Mutating a minibinder against a Bacteroidota thioesterase domain-containing protein

Target sequence: MQAPKELYTNIIEEVIPFNKFLGWKLLDIKDGYAKMLIPYREELLGDPRAKRWHGGVIGAAMDSVGGAAGMTTMTSYEDKMSTIDIRIDYLRGTKPENLIVEGEIMRSGNRIIATKMWAYHEGSDEIVAEARAVYNVRRKEKD

Starting binder, 63 residues: MRIVRLRTLEDFDRFLREASKDPKQRPFVSPLAIVDGVVDFDDETVVLEISDDAESMKVSIER

Predicted structure:
Amino acid sequence: MQAPKELYTNIIEEVIPFNKFLGWKLLDIKDGYAKMLIPYREELLGDPRAKRWHGGVIGAAMDSVGGAAGMTTMTSYEDKMSTIDIRIDYLRGTKPENLIVEGEIMRSGNRIIATKMWAYHEGSDEIVAEARAVYNVRRKEKD
Amino acid sequence: MRIVRLRTLEDFDRFLREASKDPKQRPFVSPLAIVDGVVDFDDETVVLEISDDAESMKVSIER
């Protein structure tokens, strides 16, 4: 398991341009589960007067960690995964502080992976947002 | 350390197919599949740095 975790970290933090630009950190990844640190940046505020994170950024982070969790169960390099649906519940106002997002698989089938995700500020146990997603797994047809 | 340059989608797919058959490299297949979604082989090359014991790997994109 050591080698895959280091490679996941390298790819998620350094190779994916969006993640690198935003400085996202992979804290943990294992079968069906991922956890990321999403650093606070003033540019990520959606309400600068209240200093609340843009909801879309939180949603993108949760989609990313859910997708990473789903990817850990893929066994074929030919399979492709895409988000079918993500439902996000914003439960509490956020603060200008780092966020942690976690994702785990709830169900995994041949064509569908369902995940749950949740977000909270670093150092807090209060959930500020939660989500559920369904991902499609498309298998490349063979000749 | 061994350096592998995957210059085309065909090179990338061949590497992953061969890795999926090798017990030492099979664990790398899932994380490498993520790279397929973010690389543009028209302008970019996937560079793999593989340790001598083949137990670790680092990925970068080269233009």

The site is a largely nonpolar patch that includes the target's L7, Y8, I11, V15, I16 and M71, with Y77 and K80 at its edge. The binder lays its second helix across the patch, meets the target's Y77 with its first helix, and runs its third strand alongside the target's N10 and V15. All structures and outcomes here are computed, and none has been measured. Each design adds mutations to the best design so far and is compared with it.

1. P27Q/K58R changes a second-helix proline that grazes the target's P4 and a third-strand lysine that only brushes the target's N10 and E14. The design scores above the start, and both mutations carry forward. Q27 still just grazes P4, while R58 forms a salt bridge with E14. That charge pair could help, as could removing a proline from a helix, but the two effects cannot be separated here.

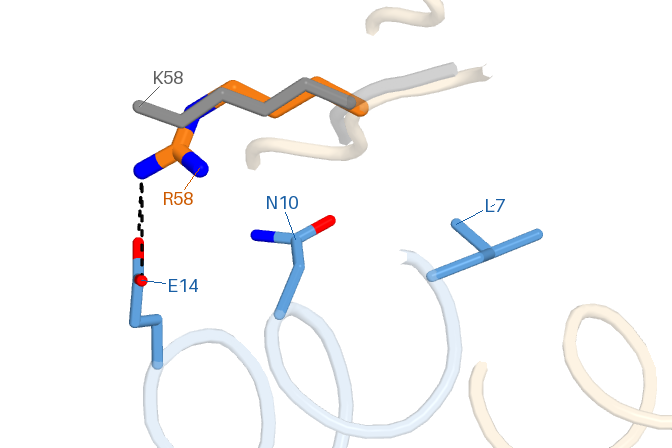
K58R near the target's L7, N10 and E14, with the old side chain in gray, the new one in orange and target residues in blue. Only one of the repeated predictions is pictured each time, with dashes for its possible hydrogen bonds; only those that persist from model to model count as bonds in the text.

2. S30N/P31F alters neighbors in the second helix. S30 hydrogen-bonds to the backbone of the target's M74, and P31 rests against the target's P4, L7 and Y8. The result scores far below the best design so far, with no reliable predicted placement on the target. Both replacements are larger and may crowd a close fit, though either could be responsible.

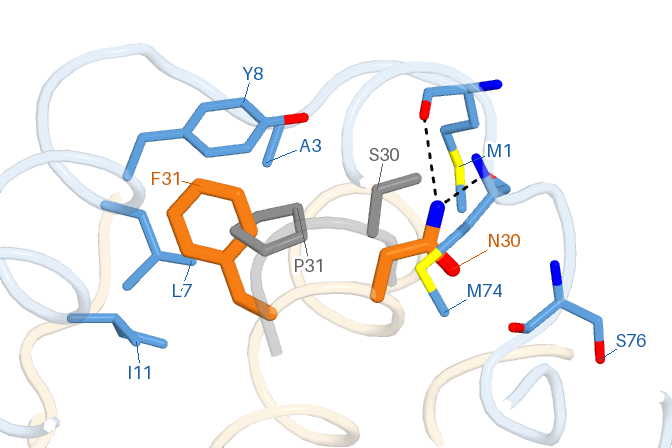
S30N/P31F with the target's L7, Y8, M74 and nearby residues.

3. P31R/L32V replaces the same proline, along with a leucine that hardly reaches the target's I11. This design scores far below the best design so far, and its position on the target is uncertain. A long, charged arginine seems a poor match for the surface around the target's L7 and Y8, but the valine is not tested alone.

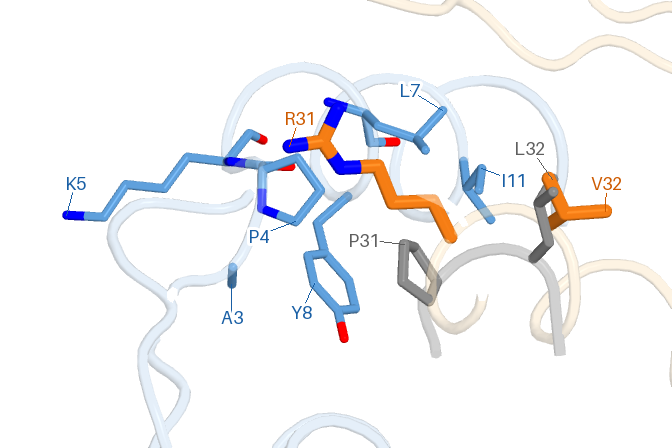
P31R/L32V laid onto the earlier design's pose, near the target's P4, L7, Y8 and I11.

4. A33M lengthens a second-helix alanine that makes only slight contact with the target's M71. It scores above the best design so far and is kept. M33 lies against the target's M74, S76 and Y77, and the binder's S30 shifts its hydrogen bond from the target's M74 backbone to Y8. The flexible, nonpolar side chain probably covers surface that alanine is too short to reach.

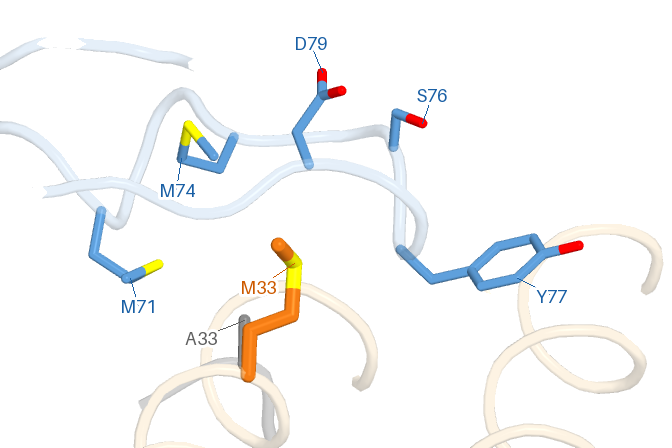
A33M among the target's M71, M74, S76 and Y77.

5. F12W/I34M/G37Q combines one first-helix mutation with two in the second helix. F12 and G37 have no consistent contact with the target, while I34 sits on the target's Y8, I11, I16 and M71. The combination scores above the best design so far, so all three carry forward. W12 also lacks a lasting contact, while M34 keeps Y8 and M71 and trades I11 and I16 for the target's I12 and A68. Q37 leans on M71 and hydrogen-bonds to the target's M81 backbone, and the binder's S30 returns to the target's M74 backbone. Better filling of the patch is a plausible reason, though no single mutation can take the credit.

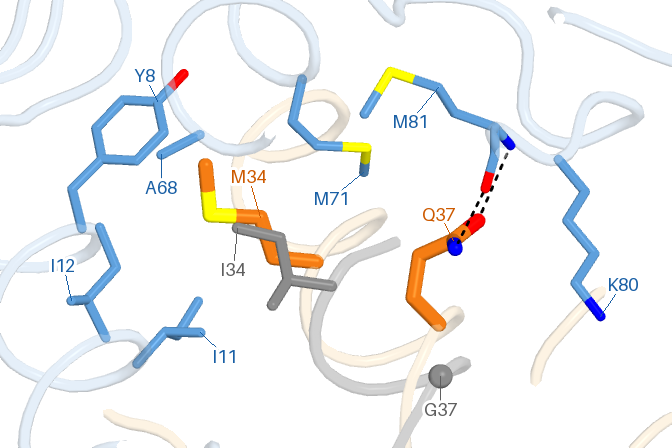
I34M and G37Q with the target's Y8, I12, A68, M71 and M81.

6. Q27L swaps out a glutamine that now lies against the target's M1 and P4. The design scores about level with the best design so far, and Q27 stays. Leucine holds M1 but loses P4, which suggests that this spot by the target's N-terminus accepts either a polar or a nonpolar side chain.

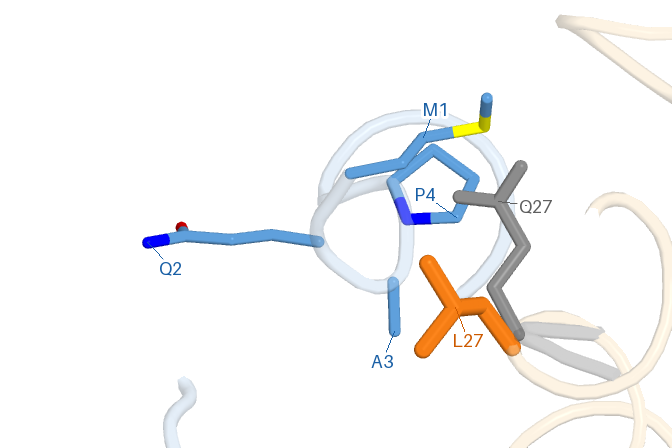
Q27L beside the target's M1, Q2, A3 and P4.

7. R17K/Q27Y/R58D touches three parts of the binder. R17, in the first helix, rests on the target's Y77, Q27 meets the target's M1 and P4, and R58 pairs with the target's E14. The design scores far below the best design so far and yields no convincing complex. Aspartate could be repelled by the like-charged E14, and tyrosine may be too bulky, but neither is isolated.

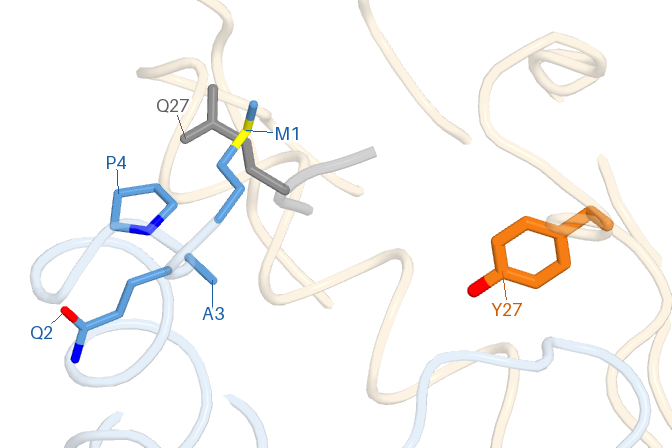
Q27Y laid onto the earlier design's pose, beside the target's M1, Q2, A3 and P4.

8. P31M changes only the proline, which now sits against the target's A3, L7 and Y8. It scores below the best design so far. M31 keeps L7 and Y8 and exchanges A3 for the target's P4. Elsewhere, the binder's S20 meets the target's Y77, and the binder's S30 loses its hydrogen bond to the target's M74 backbone. A compact, rigid proline probably seats the helix better than a longer side chain does, which would also fit designs 2 and 3.

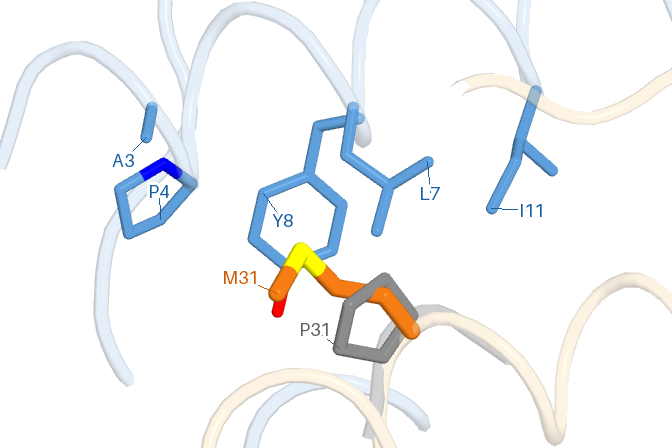
P31M against the target's A3, P4, L7 and Y8.

9. M33Q puts a polar side chain of similar length in place of the methionine resting on the target's Y77. The design scores below the best design so far. Q33 keeps Y77 and adds hydrogen bonds to the target's K140 and to the backbone of S76 and D79, but the binder's D13 loses a salt bridge with K140. The new bonds may not repay the cost of taking an amide out of water, or of disturbing that charge pair.

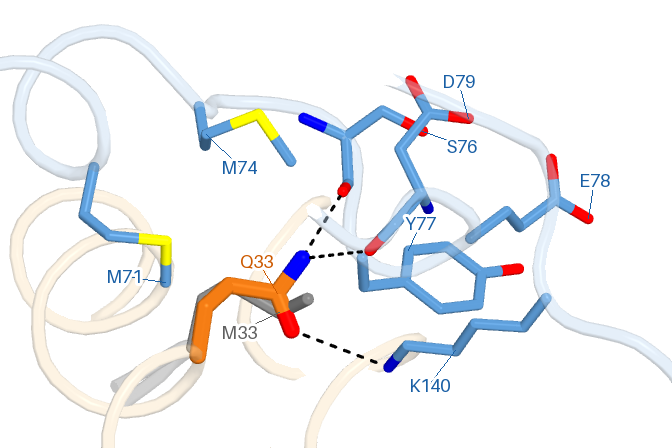
M33Q near the target's S76, Y77, D79 and K140.

10. R58K restores the original lysine where arginine forms a salt bridge with the target's E14. The design scores about the same as the best design so far, and R58 stays. K58 only skims the target's N10 and E14. The bridge therefore seems to add little here, which weakens it as an explanation for design 1.

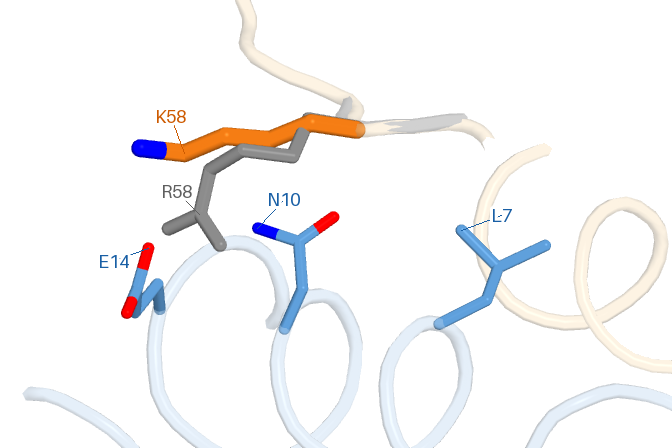
R58K beside the target's L7, N10 and E14.

11. P23D/P31I/Q37E alters a loop proline with no regular target contact, the proline on the target's A3, L7 and Y8, and the glutamine that engages the target's M71 and M81 backbone. It scores far below the best design so far. D23 makes no regular contact either, I31 trades A3 for the target's I11, and E37 merely brushes the target's K80. The binder's M34 slips from the target's Y8 and A68 toward I16, and the binder's D13 loses the target's K140. Isoleucine may displace the helix, and glutamate has no side-chain hydrogen to donate to a backbone carbonyl, but the blame cannot be divided.

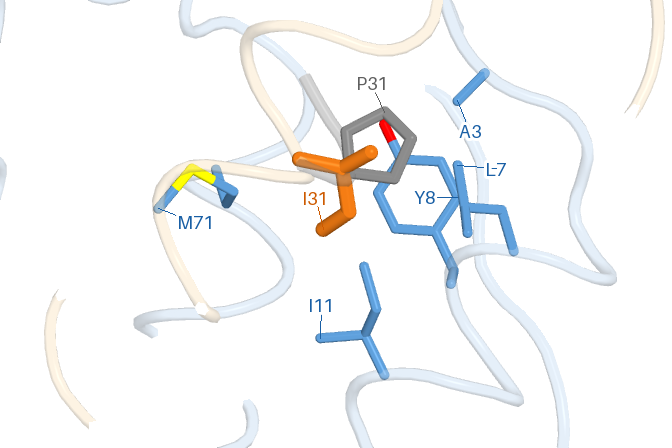
P31I among the target's A3, L7, Y8, I11 and M71.

12. R17H/V38M/I61V changes the arginine on the target's Y77, a second-helix valine on the target's I16 and P17, and a third-strand isoleucine on the target's V15. Together they score below the best design so far. H17 keeps Y77 and adds a hydrogen bond to it, but M38 loses P17 and the shorter V61 scarcely reaches V15. Looser nonpolar packing may be the cause, although the mutations are only tested as a group.

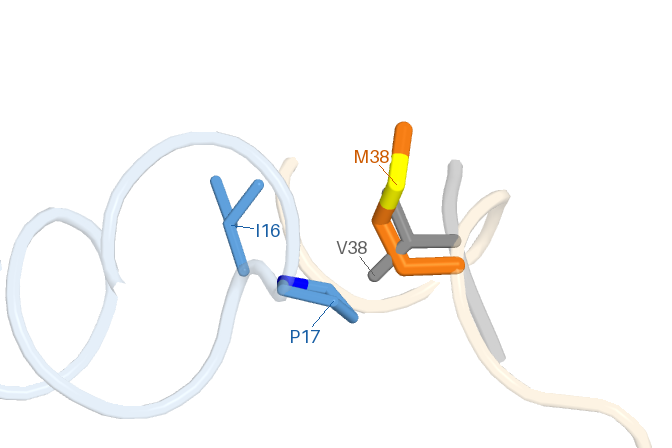
V38M next to the target's I16 and P17.

13. R17K/R58K puts lysine in place of the arginines that meet the target's Y77 and E14. The design scores on a par with the best design so far and is not kept. K17 still rests on Y77, while K58 lightly touches the target's L7, N10 and E14. Either positive side chain appears to serve at both positions, pointing to Q27Y or R58D as the likelier trouble in design 7.

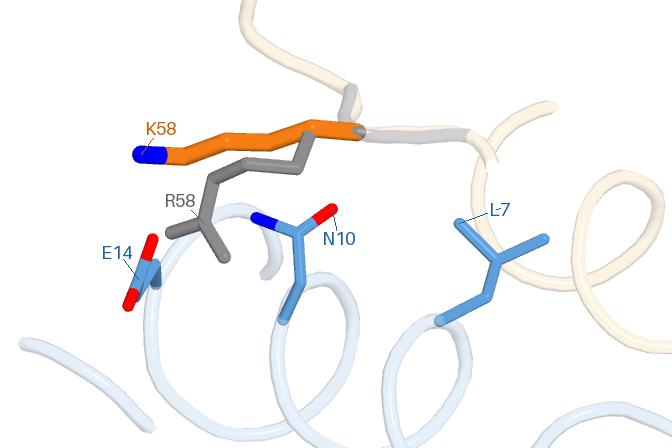
R58K with the target's L7, N10 and E14.

14. D13L removes the first-helix aspartate that forms a salt bridge with the target's K140. This scores below the best design so far. L13 makes only glancing contact with the target's Y77, and the binder's D36 switches its own salt bridge from K140 to the target's K80. Leucine seems to offer too little packing to replace the lost charge pairing.

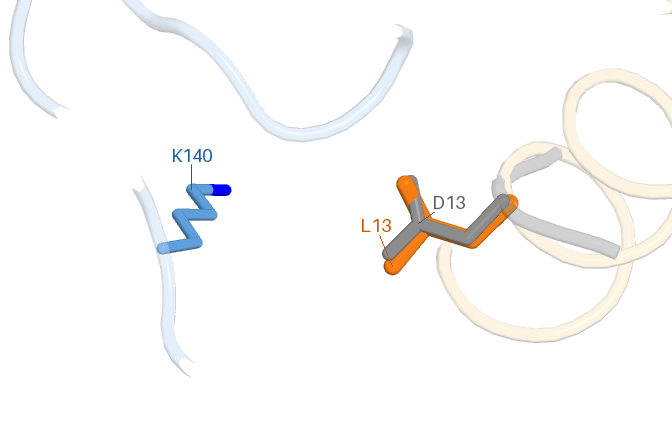
D13L near the target's K140.

15. L16A/P31Y shrinks a first-helix leucine that rests on the target's Y77 and enlarges the proline on the target's A3, L7 and Y8. The design scores far below the best design so far, with no trustworthy placement on the target. Crowding by tyrosine would fit the other results at position 31, though losing the leucine may also contribute.

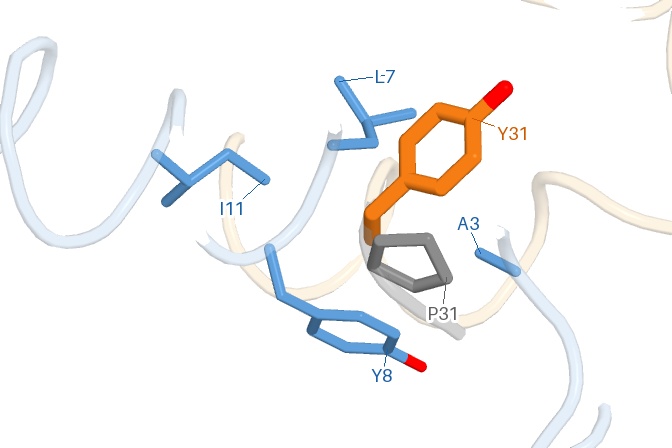
P31Y beside the target's A3, L7, Y8 and I11.

16. P31I/L32I replaces that proline and the adjacent leucine, which grazes the target's I11. It scores far below the best design so far. I32 likewise only grazes I11, while I31 touches the target's L7, Y8 and I11. The binder's M34 loses the target's Y8 and I12, and the binder's D13 loses the target's K140. The resemblance to design 11 suggests that the branched side chain at 31 pushes the helix out of place, though P31I is never tested alone.

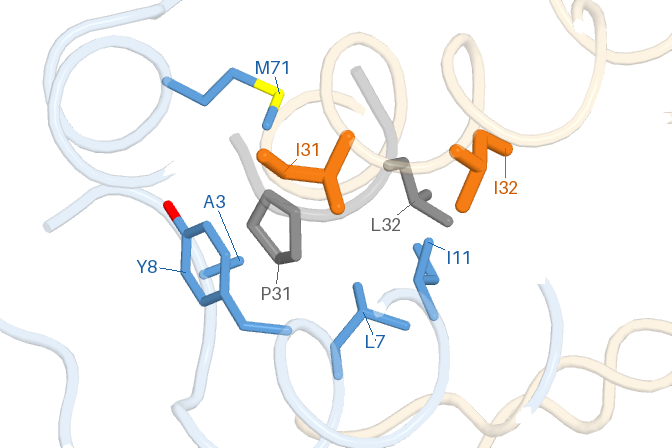
P31I/L32I with the target's A3, L7, Y8, I11 and M71.

The best design overall is design 5, which carries F12W/P27Q/A33M/I34M/G37Q/K58R. It scores far above the start, and its interface is predicted with confidence.

Final sequence: MRIVRLRTLEDWDRFLREASKDPKQRQFVSPLMMVDQVVDFDDETVVLEISDDAESMRVSIER

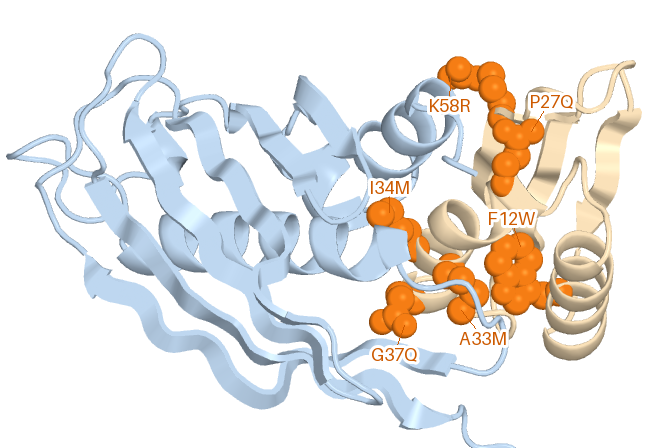
The final complex, with the target in pale blue, the binder in pale orange and side chains that differ from the start as orange spheres.

For this target, the predictions favor a closely seated second helix with a nonpolar face. They support proline at binder position 31 against the target's L7 and Y8, methionine at 33 by the target's Y77, and aspartate at 13 facing the target's K140. The binder's M34 and Q37, supported as part of a combination, cover the target's M71 and its surroundings, with Q37 bonding to the target's M81 backbone.

The modelled interface also uses the binder's S30 to bond to the target's backbone, L16 to meet the target's Y77, and V35, V38, V59 and I61 to cover the target's I11, V15 and I16, although none is varied alone. There is more freedom at the edges, where binder position 27 takes glutamine or leucine, and 17 and 58 take arginine or lysine.

The predictions argue against larger side chains at 31, glutamine at 33 and leucine at 13. Acidic residues at 37 or 58 and smaller ones at 16 or 61 also deserve caution, though that evidence comes only from combined mutations.